Biochemist: The target is the protein component of ribonuclease P from Gammaproteobacteria.

Target sequence: MIKISQKFIKSSRIQRAEDFRKTFQQGEKQKRGGLVVYVKPNDLGFARVGLVISKKIVPNAINRNRLKRLIRESFRLNQQRLPDVDIIVVVTRRSLYNNQVFLCDLDKQWSSLAISYNRA

Starting binder: MTQEERDDQLLNLTIALSLRRLEEWKREHGEEVARALTADEFEDLFQEIWNGAESVVRAAQEAAAQQ

The two are predicted to dock like this:
């Protein structure tokens, strides 16, 4: 049995600056609380995620890496129900005040994308 | 203007400046080199521009408050 989440972990991250550019320039901006995402359909057959976390807002590298790991794990658990989109998650100052609220907003964001873009 | 609106305008400005900087970099170094730019390198560029834009906005706010 193939574990899809492990099979796509490395390819499930947006890896090129050009793909970040296209997603910011052509993608749909969505805001949920302090969470901002940019979403653009792709032709890859699976969802990918990119992260932008301000070093000014999260200056401690350990906390910043923990937040990156949290977002990537949430994405991994939801990837199979997501449409074929590139997603950039931008973490703003307000999204850092409460981890439980942040996780809730993130789960709601995944659900919203699954509904909005799964019509193909 | 609220702080949420300022944060959103700052983010929009940072994105626009980052995309412009990528276009300038492409002109200076060529398409092949620009296409090899990684997501990590983009994040570094984005962070520098974000910090610079925030500093300019803060300075302008402080100058206005002195009036």
């Amino acid at each position: 049995m193939i574990k899809i989440s492990q099979k796509f972990i490395k390819s499930s991250r947006i890896q090129r600056a050009e793909d970040f550019r296209k997603t910011f320039q052509q993608g749909e901006k969505q805001k949920r609380g302090g969470l901002v995402v940019y979403v653009k359909p792709n032709d890859l057959g699976f969802a990918r995620v990119g992260l932008v976390i301000s070093k000014k807002i999260v200056p401690n590298a350990i906390n910043r890496n923990r937040l990156k790991r949290l977002i990537r794990e949430s994405f991994r658990l939801n990837q199979q129900r997501l449409p074929d989109v590139d997603i950039i998650v931008v973490v703003t100052r307000r999204s850092l005040y409460n981890n439980q609220v942040f996780l809730c907003d993130l789960d709601k964001q995944w659900s919203s994308l699954a509904i909005s873009y799964n019509r193909a | 203007m609220t702080q949420e609106e300022r944060d959103d305008q700052l983010l929009n400005l940072t994105i626009a400046l980052s995309l412009r900087r990528l276009e300038e970099w492409k002109r200076e170094h060529g398409e092949e080199v620009a296409r090899a730019l990684t997501a990590d390198e983009f994040e570094d560029l984005f962070q520098e521009i974000w910090n610079g834009a925030e500093s300019v906005v803060r300075a302008a706010q402080e100058a206005a408050a002195q009036q």

Structural biologist: All structures and effects here come from computation, not from experiment.

Biochemist: What do D8N, R35K, E43I and S55A do to the starting binder?

Structural biologist: They leave predicted binding about the same, so the start remains the working design. Binder N8 trades salt bridges with target K29 and K31 for a hydrogen bond to K29. Binder I43 gives up a salt bridge with target K68 but meets F20, so nonpolar contact may offset the lost charge pairing.

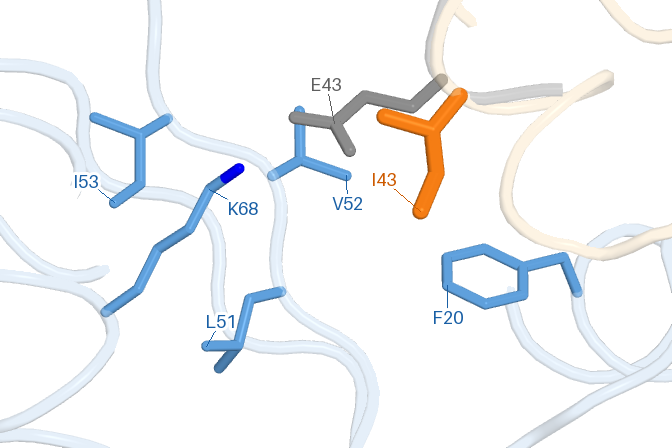
E43I near target F20 and K68, with the old side chain gray, the new one orange and target residues blue. These views use one predicted model apiece and draw its polar contacts as dashes; some don't hold up in repeat predictions, and the text doesn't count them.

Biochemist: What about D7E, N12M, E23D and Q47R?

Structural biologist: Again, predicted binding hardly changes, and the edits are dropped. Binder M12 loses the hydrogen bond to target K29, while R47 rests against target K55 without glutamine's hydrogen bonds to the I53 and K55 backbone. Those bonds seem dispensable in this combination.

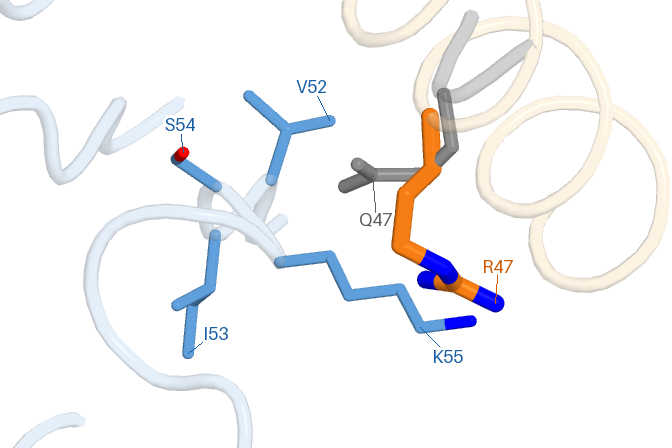
Q47R beside target I53, S54 and K55.

Biochemist: And Q3Y with D8E?

Structural biologist: That pair is predicted to impair binding. Binder E8 keeps the salt bridges with target K29 and K31, but Y3 loses glutamine's contact with target R94, and binder W50 comes away from target V52. Either edit could be responsible.

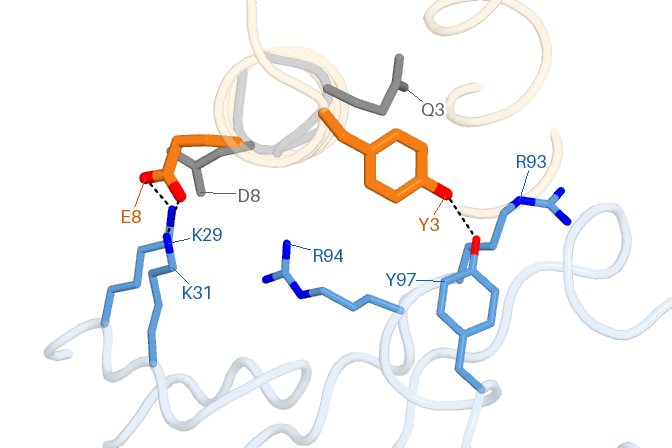
D8E and Q3Y with target K29, K31, R93 and R94.

Biochemist: Suppose D8E comes with T38S instead.

Structural biologist: This too is predicted to impair binding. The salt bridges persist, and binder loop residue 38 only grazes target Q15, R16 and A17 either way. D8E is common to both variants, but the contacts don't explain the decline.

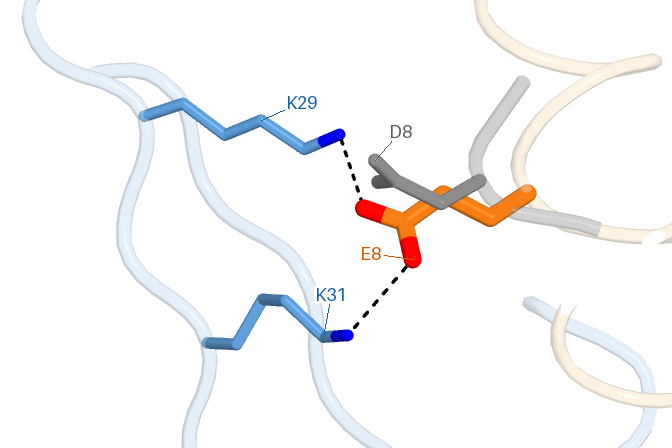
D8E facing target K29 and K31.

Biochemist: How do I15M, L22R, F42K and D44S fare?

Structural biologist: They are predicted to impair binding greatly. Binder F42, in helix 3, lies against target A17, F20 and F24, whereas lysine merely brushes Q15. Binder M15 loses target Y38, the pose shifts, and the backbone hydrogen bond between binder L37 and target A17 disappears. Putting a charge on that nonpolar patch is a plausible cause.

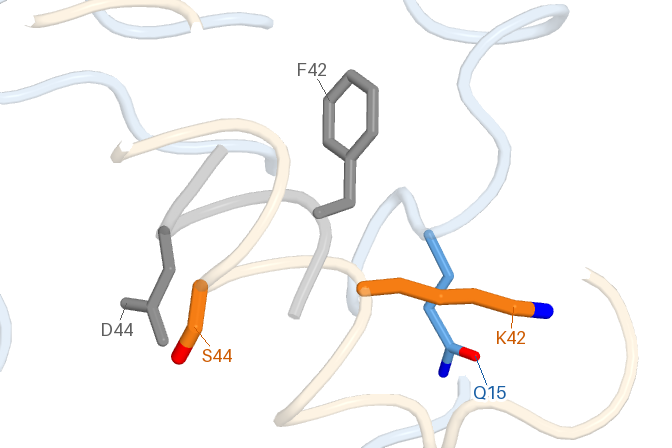
F42K and D44S with target Q15, the old binder overlaid on the new pose.

Biochemist: What happens with L19Y, T38F, E43Q and S55D?

Structural biologist: Predicted binding is severely impaired. The variant cannot be placed reliably, so its contacts are unknown. In the working design, L19 lies against target R21 and Q25, and E43 pairs with target K68. Added bulk and lost charge might both matter.

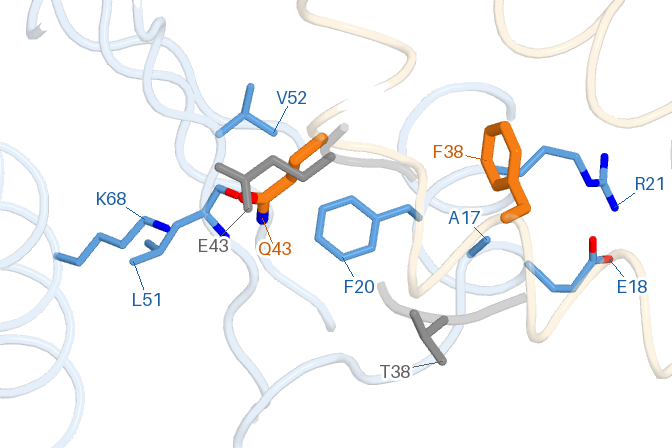
E43Q and T38F, overlaid on the earlier pose, near target A17, F20 and K68.

Biochemist: And I15K, E23R, F42W and N51E?

Structural biologist: These are predicted to impair binding sharply. Binder W42 gains a hydrogen bond to the target's I14 backbone but loses F24, and K15 brings a charge beside target F24 and Y38. The pose shifts, breaking binder L37's backbone bond to target A17. New salt bridges, including binder E51 to target R64, apparently cannot compensate.

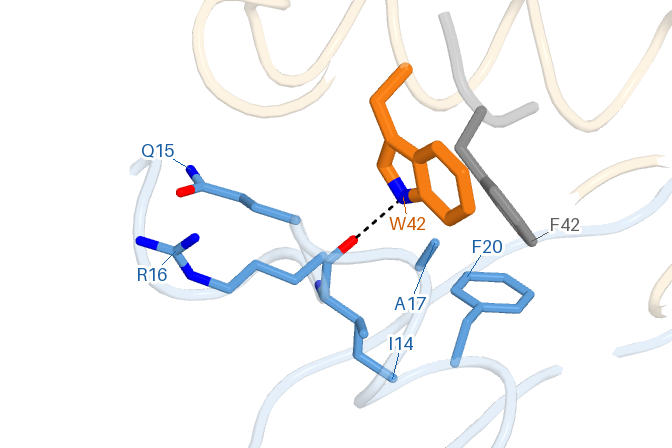
F42W with target I14, Q15, A17 and F20, the old binder overlaid on the new pose.

Biochemist: What of L19S, L22E, T38V and N51Q?

Structural biologist: The prediction is greatly impaired binding, with no dependable pose. The working design's L19 and L22, in helix 1, both lean on target R21. Polar replacements may remove useful packing along the arginine's carbon chain, though neither edit is isolated.

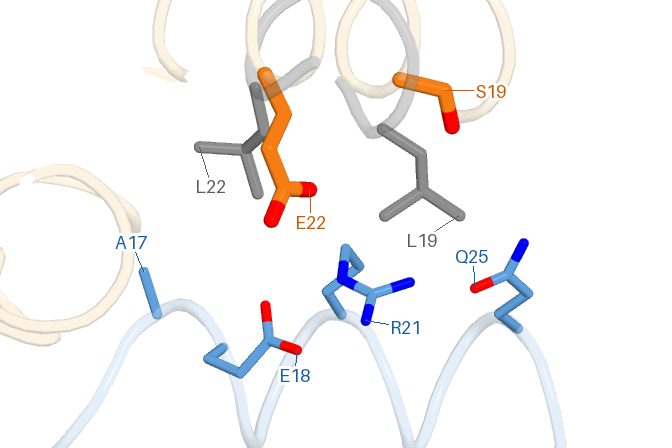
L22E and L19S, overlaid on the earlier pose, near target R21 and Q25.

Biochemist: How about L22K with Q47Y?

Structural biologist: They are also predicted to impair binding severely, and the binder's placement is uncertain. Lysine could be repelled by target R21, while tyrosine may not fit where glutamine bonds to the target's I53 and K55 backbone. Both ideas rest on the old contacts alone.

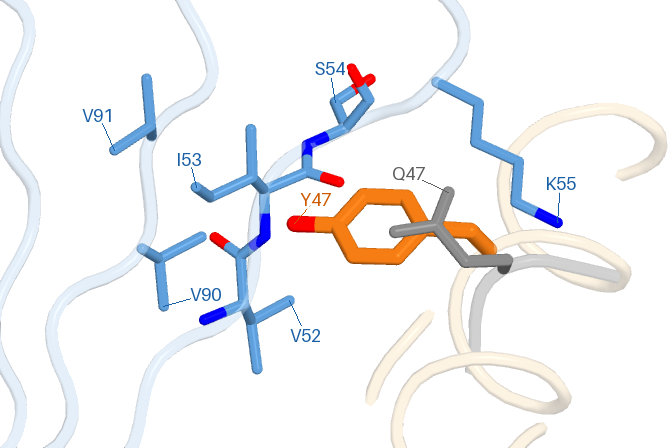
Q47Y near target V52, I53, S54 and K55.

Biochemist: What do I15L and W50N do?

Structural biologist: They are predicted to impair binding greatly. Binder L15 still touches target F24 and Y38, although binder F46 loses F24. Binder W50 covers target V52 and S54, whereas asparagine offers only a hydrogen bond to S54. Losing the broad ring is the likelier cause, but I15L may contribute.

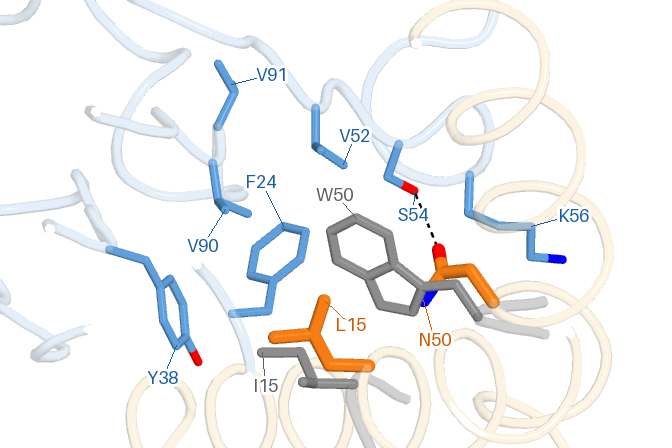
W50N and I15L with target F24, Y38, V52 and S54.

Biochemist: And F46W with S55D?

Structural biologist: This variant is predicted to improve binding and becomes the working design. Binder W46 reaches target F20 as well as F24 and V52. Binder D55 forms a salt bridge with target K56, where serine has no lasting contact. The pose shifts, bringing binder L19 onto target F24, and binder L22 and K26 onto target A17. Packing, charge pairing or both could explain the gain.

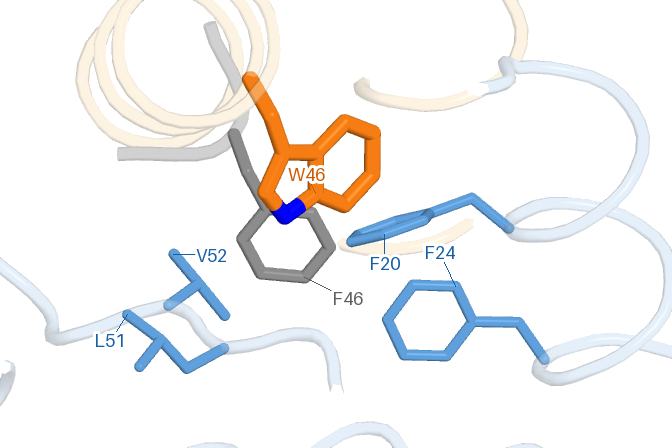
F46W among target F20, F24 and V52, the old binder overlaid on the new pose.

Biochemist: From there, what about T38S, W46F, Q47L and E54Y?

Structural biologist: Together they are predicted to improve binding, and all carry forward into the working design. Binder L47 exchanges a hydrogen bond to the target's I53 backbone for nonpolar contact with V52. Binder Y54 lies along target K56 and I57, and binder N51 takes over the hydrogen bond to target S54. The restored F46 still reaches target F20, F24 and V52, so those contacts do not require tryptophan.

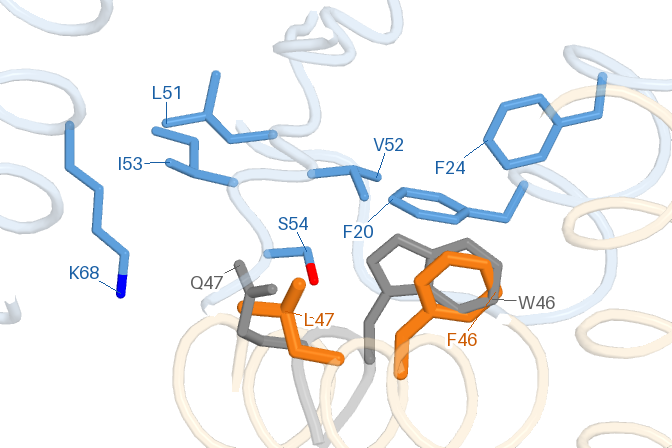
W46F and Q47L with target F20, F24, V52 and I53.

Biochemist: What follows from L19D and A39H?

Structural biologist: Binding is predicted to be greatly impaired. Binder D19 gains a salt bridge with target R21 but abandons F24 and Q25. The larger H39 adds hydrogen bonds to target Q15 and the K10 backbone, while binder E43 loses target K68. The new polar contacts seem a poor exchange for what they displace.

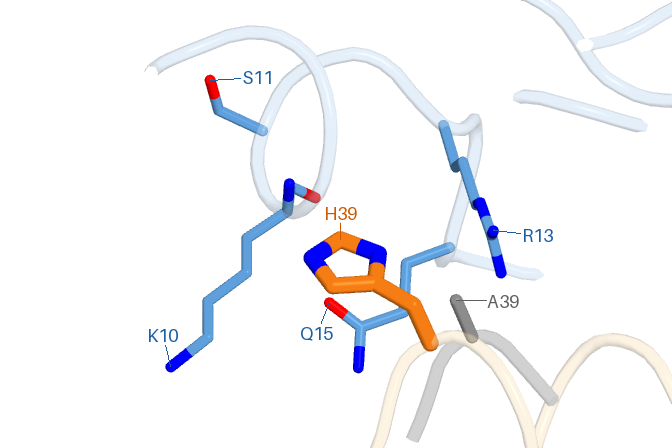
A39H beside target K10, R13 and Q15.

Biochemist: And N12H with E43L?

Structural biologist: These are predicted to impair binding. Binder residue 12 has little contact to lose, but E43 now pairs with target R13, K68 and R72, and leucine only skims L51 and R72. The earlier variant with E43I may have held level because glutamate's only salt bridge there was with K68.

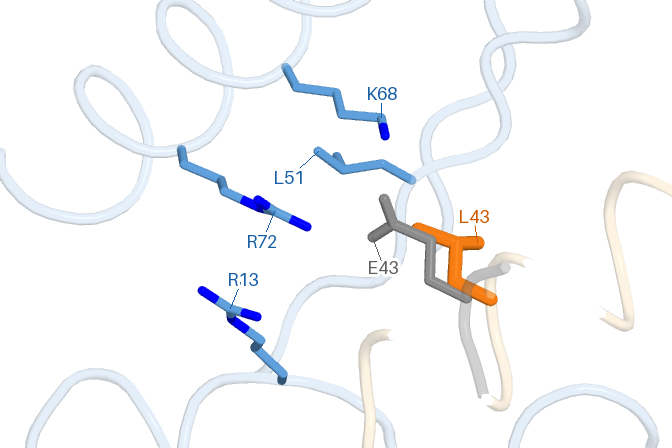
E43L among target R13, L51, K68 and R72.

Biochemist: What about E43M and F46A?

Structural biologist: They are predicted to impair binding severely. Binder M43 touches target G50 and L51 but cannot form salt bridges. Binder A46 retains target F20 while losing F24 and V52, probably leaving the nonpolar patch underfilled. Binder D55's bridge to target K56 also goes.

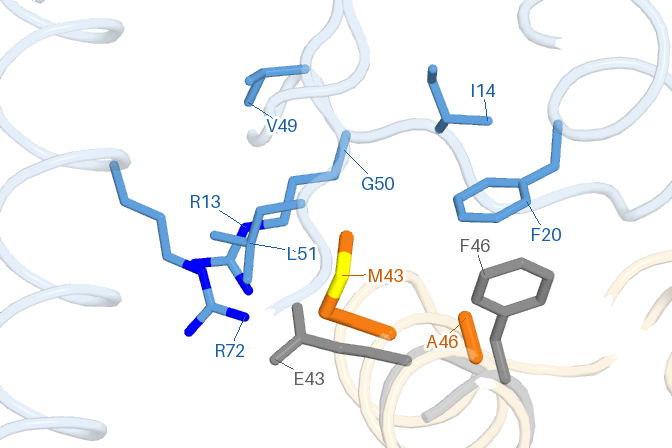
E43M and F46A with target R13, F20, G50, L51 and R72.

Biochemist: How do D8W, L47Y, W50I and N51D fare?

Structural biologist: Predicted binding is greatly impaired. Binder W8 spreads over target K29, K31 and V36 but forfeits the K31 salt bridge, and the smaller I50 loses target V90. Binder Y47 reaches target L51 and K68, while binder E43 loses its K68 bridge, perhaps through crowding. No single edit can be blamed.

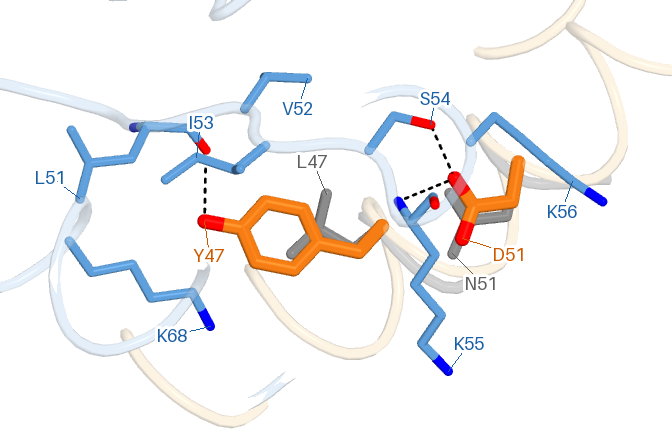
N51D and L47Y near target L51, S54, K55 and K68.

Biochemist: And L22M with D55G?

Structural biologist: The pair is predicted to impair binding. Binder M22 keeps the contact with target A17, although binder K26 loses it. Glycine removes the packing and salt bridge with target K56 and may also loosen helix 3. That suggests D55 is useful, without isolating it.

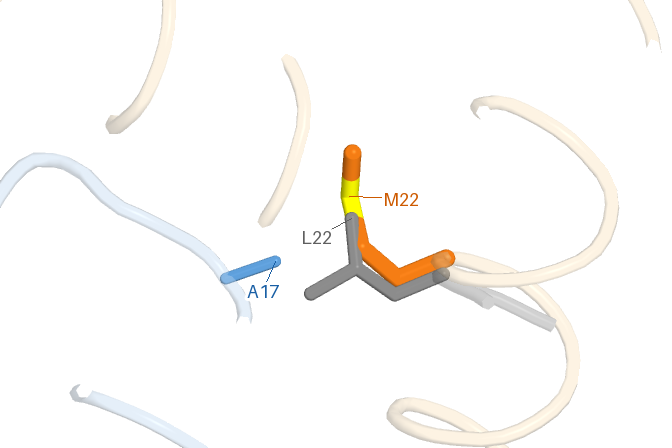
L22M beside target A17.

Biochemist: What do D8E and S38T do here?

Structural biologist: Predicted binding is essentially unchanged, so the working design stays. Binder E8 pairs with target K29 as well as K31, and residue 38 still only grazes target Q15. An added salt bridge need not bring a gain, and D8E does not always accompany a loss.

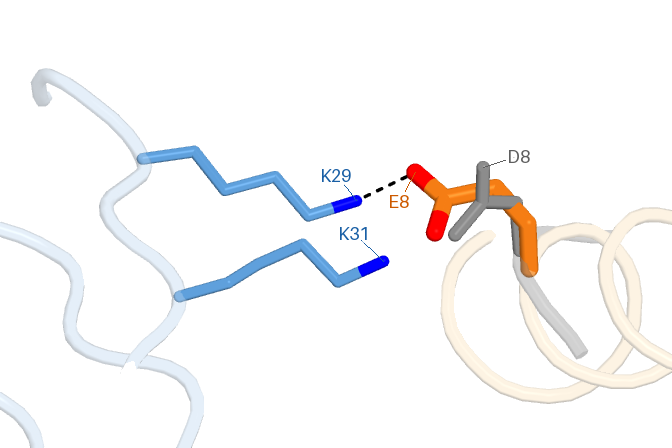
D8E with target K29 and K31.

Biochemist: What about L11P and K26Q?

Structural biologist: They are predicted to impair binding. Binder P11 touches target T92 instead of V36, while Q26 stays against target A17. Proline lacks the backbone hydrogen that a helix relies on, so it may distort helix 1. Binder E43 also loses its bridge to target K68.

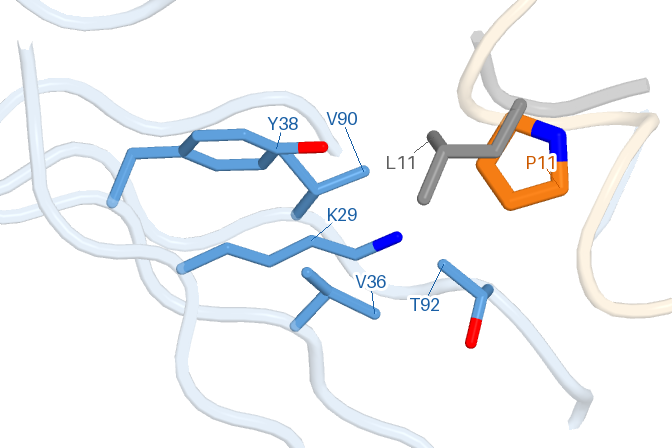
L11P near target V36, V90 and T92.

Biochemist: Which design comes out best, and what does this target want?

Structural biologist: The best carries T38S, Q47L, E54Y and S55D, which together are predicted to improve binding greatly over the start, with a confidently modelled interface.

Final binder: MTQEERDDQLLNLTIALSLRRLEEWKREHGEEVARALSADEFEDLFLEIWNGAYDVVRAAQEAAAQQ

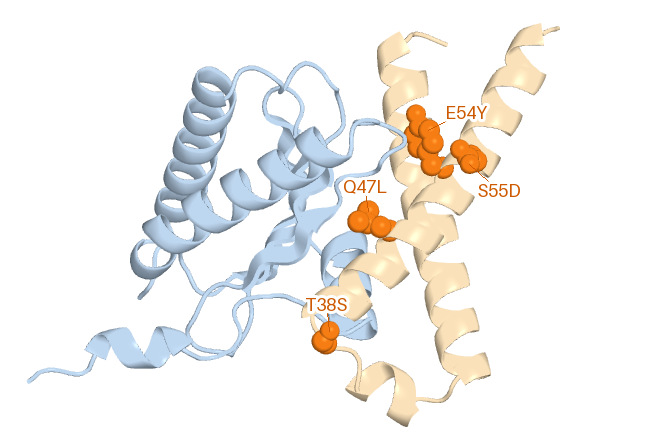
The final complex, with the target pale blue, the binder pale orange and side chains that differ from the start as orange spheres.

Structural biologist: The predictions favor a nonpolar core bordered by acidic residues, though every variant combines edits, so individual roles are inferred. In binder helix 3, they favor phenylalanine at 42 against target A17 and F20, an aromatic ring at 46 over target F20, F24 and V52, and tryptophan at 50 over target V52 and V90. Binder L47 and Y54 extend that surface along target V52, K56 and I57. In helix 1, aliphatic residues at 11, 15, 19 and 22 cover target V36, Y38, F24 and A17.

Around the core, binder E43 pairs with target R13, K68 and R72, binder D55 with target K56, and binder D8 with target K31. The predictions disfavor variants that put charges at binder positions 15, 19, 22 or 42, shrink the rings at 46 or 50 to nonaromatic side chains, or introduce tyrosine at 47 or proline at 11. Extra polar contacts do not appear to repay lost core packing.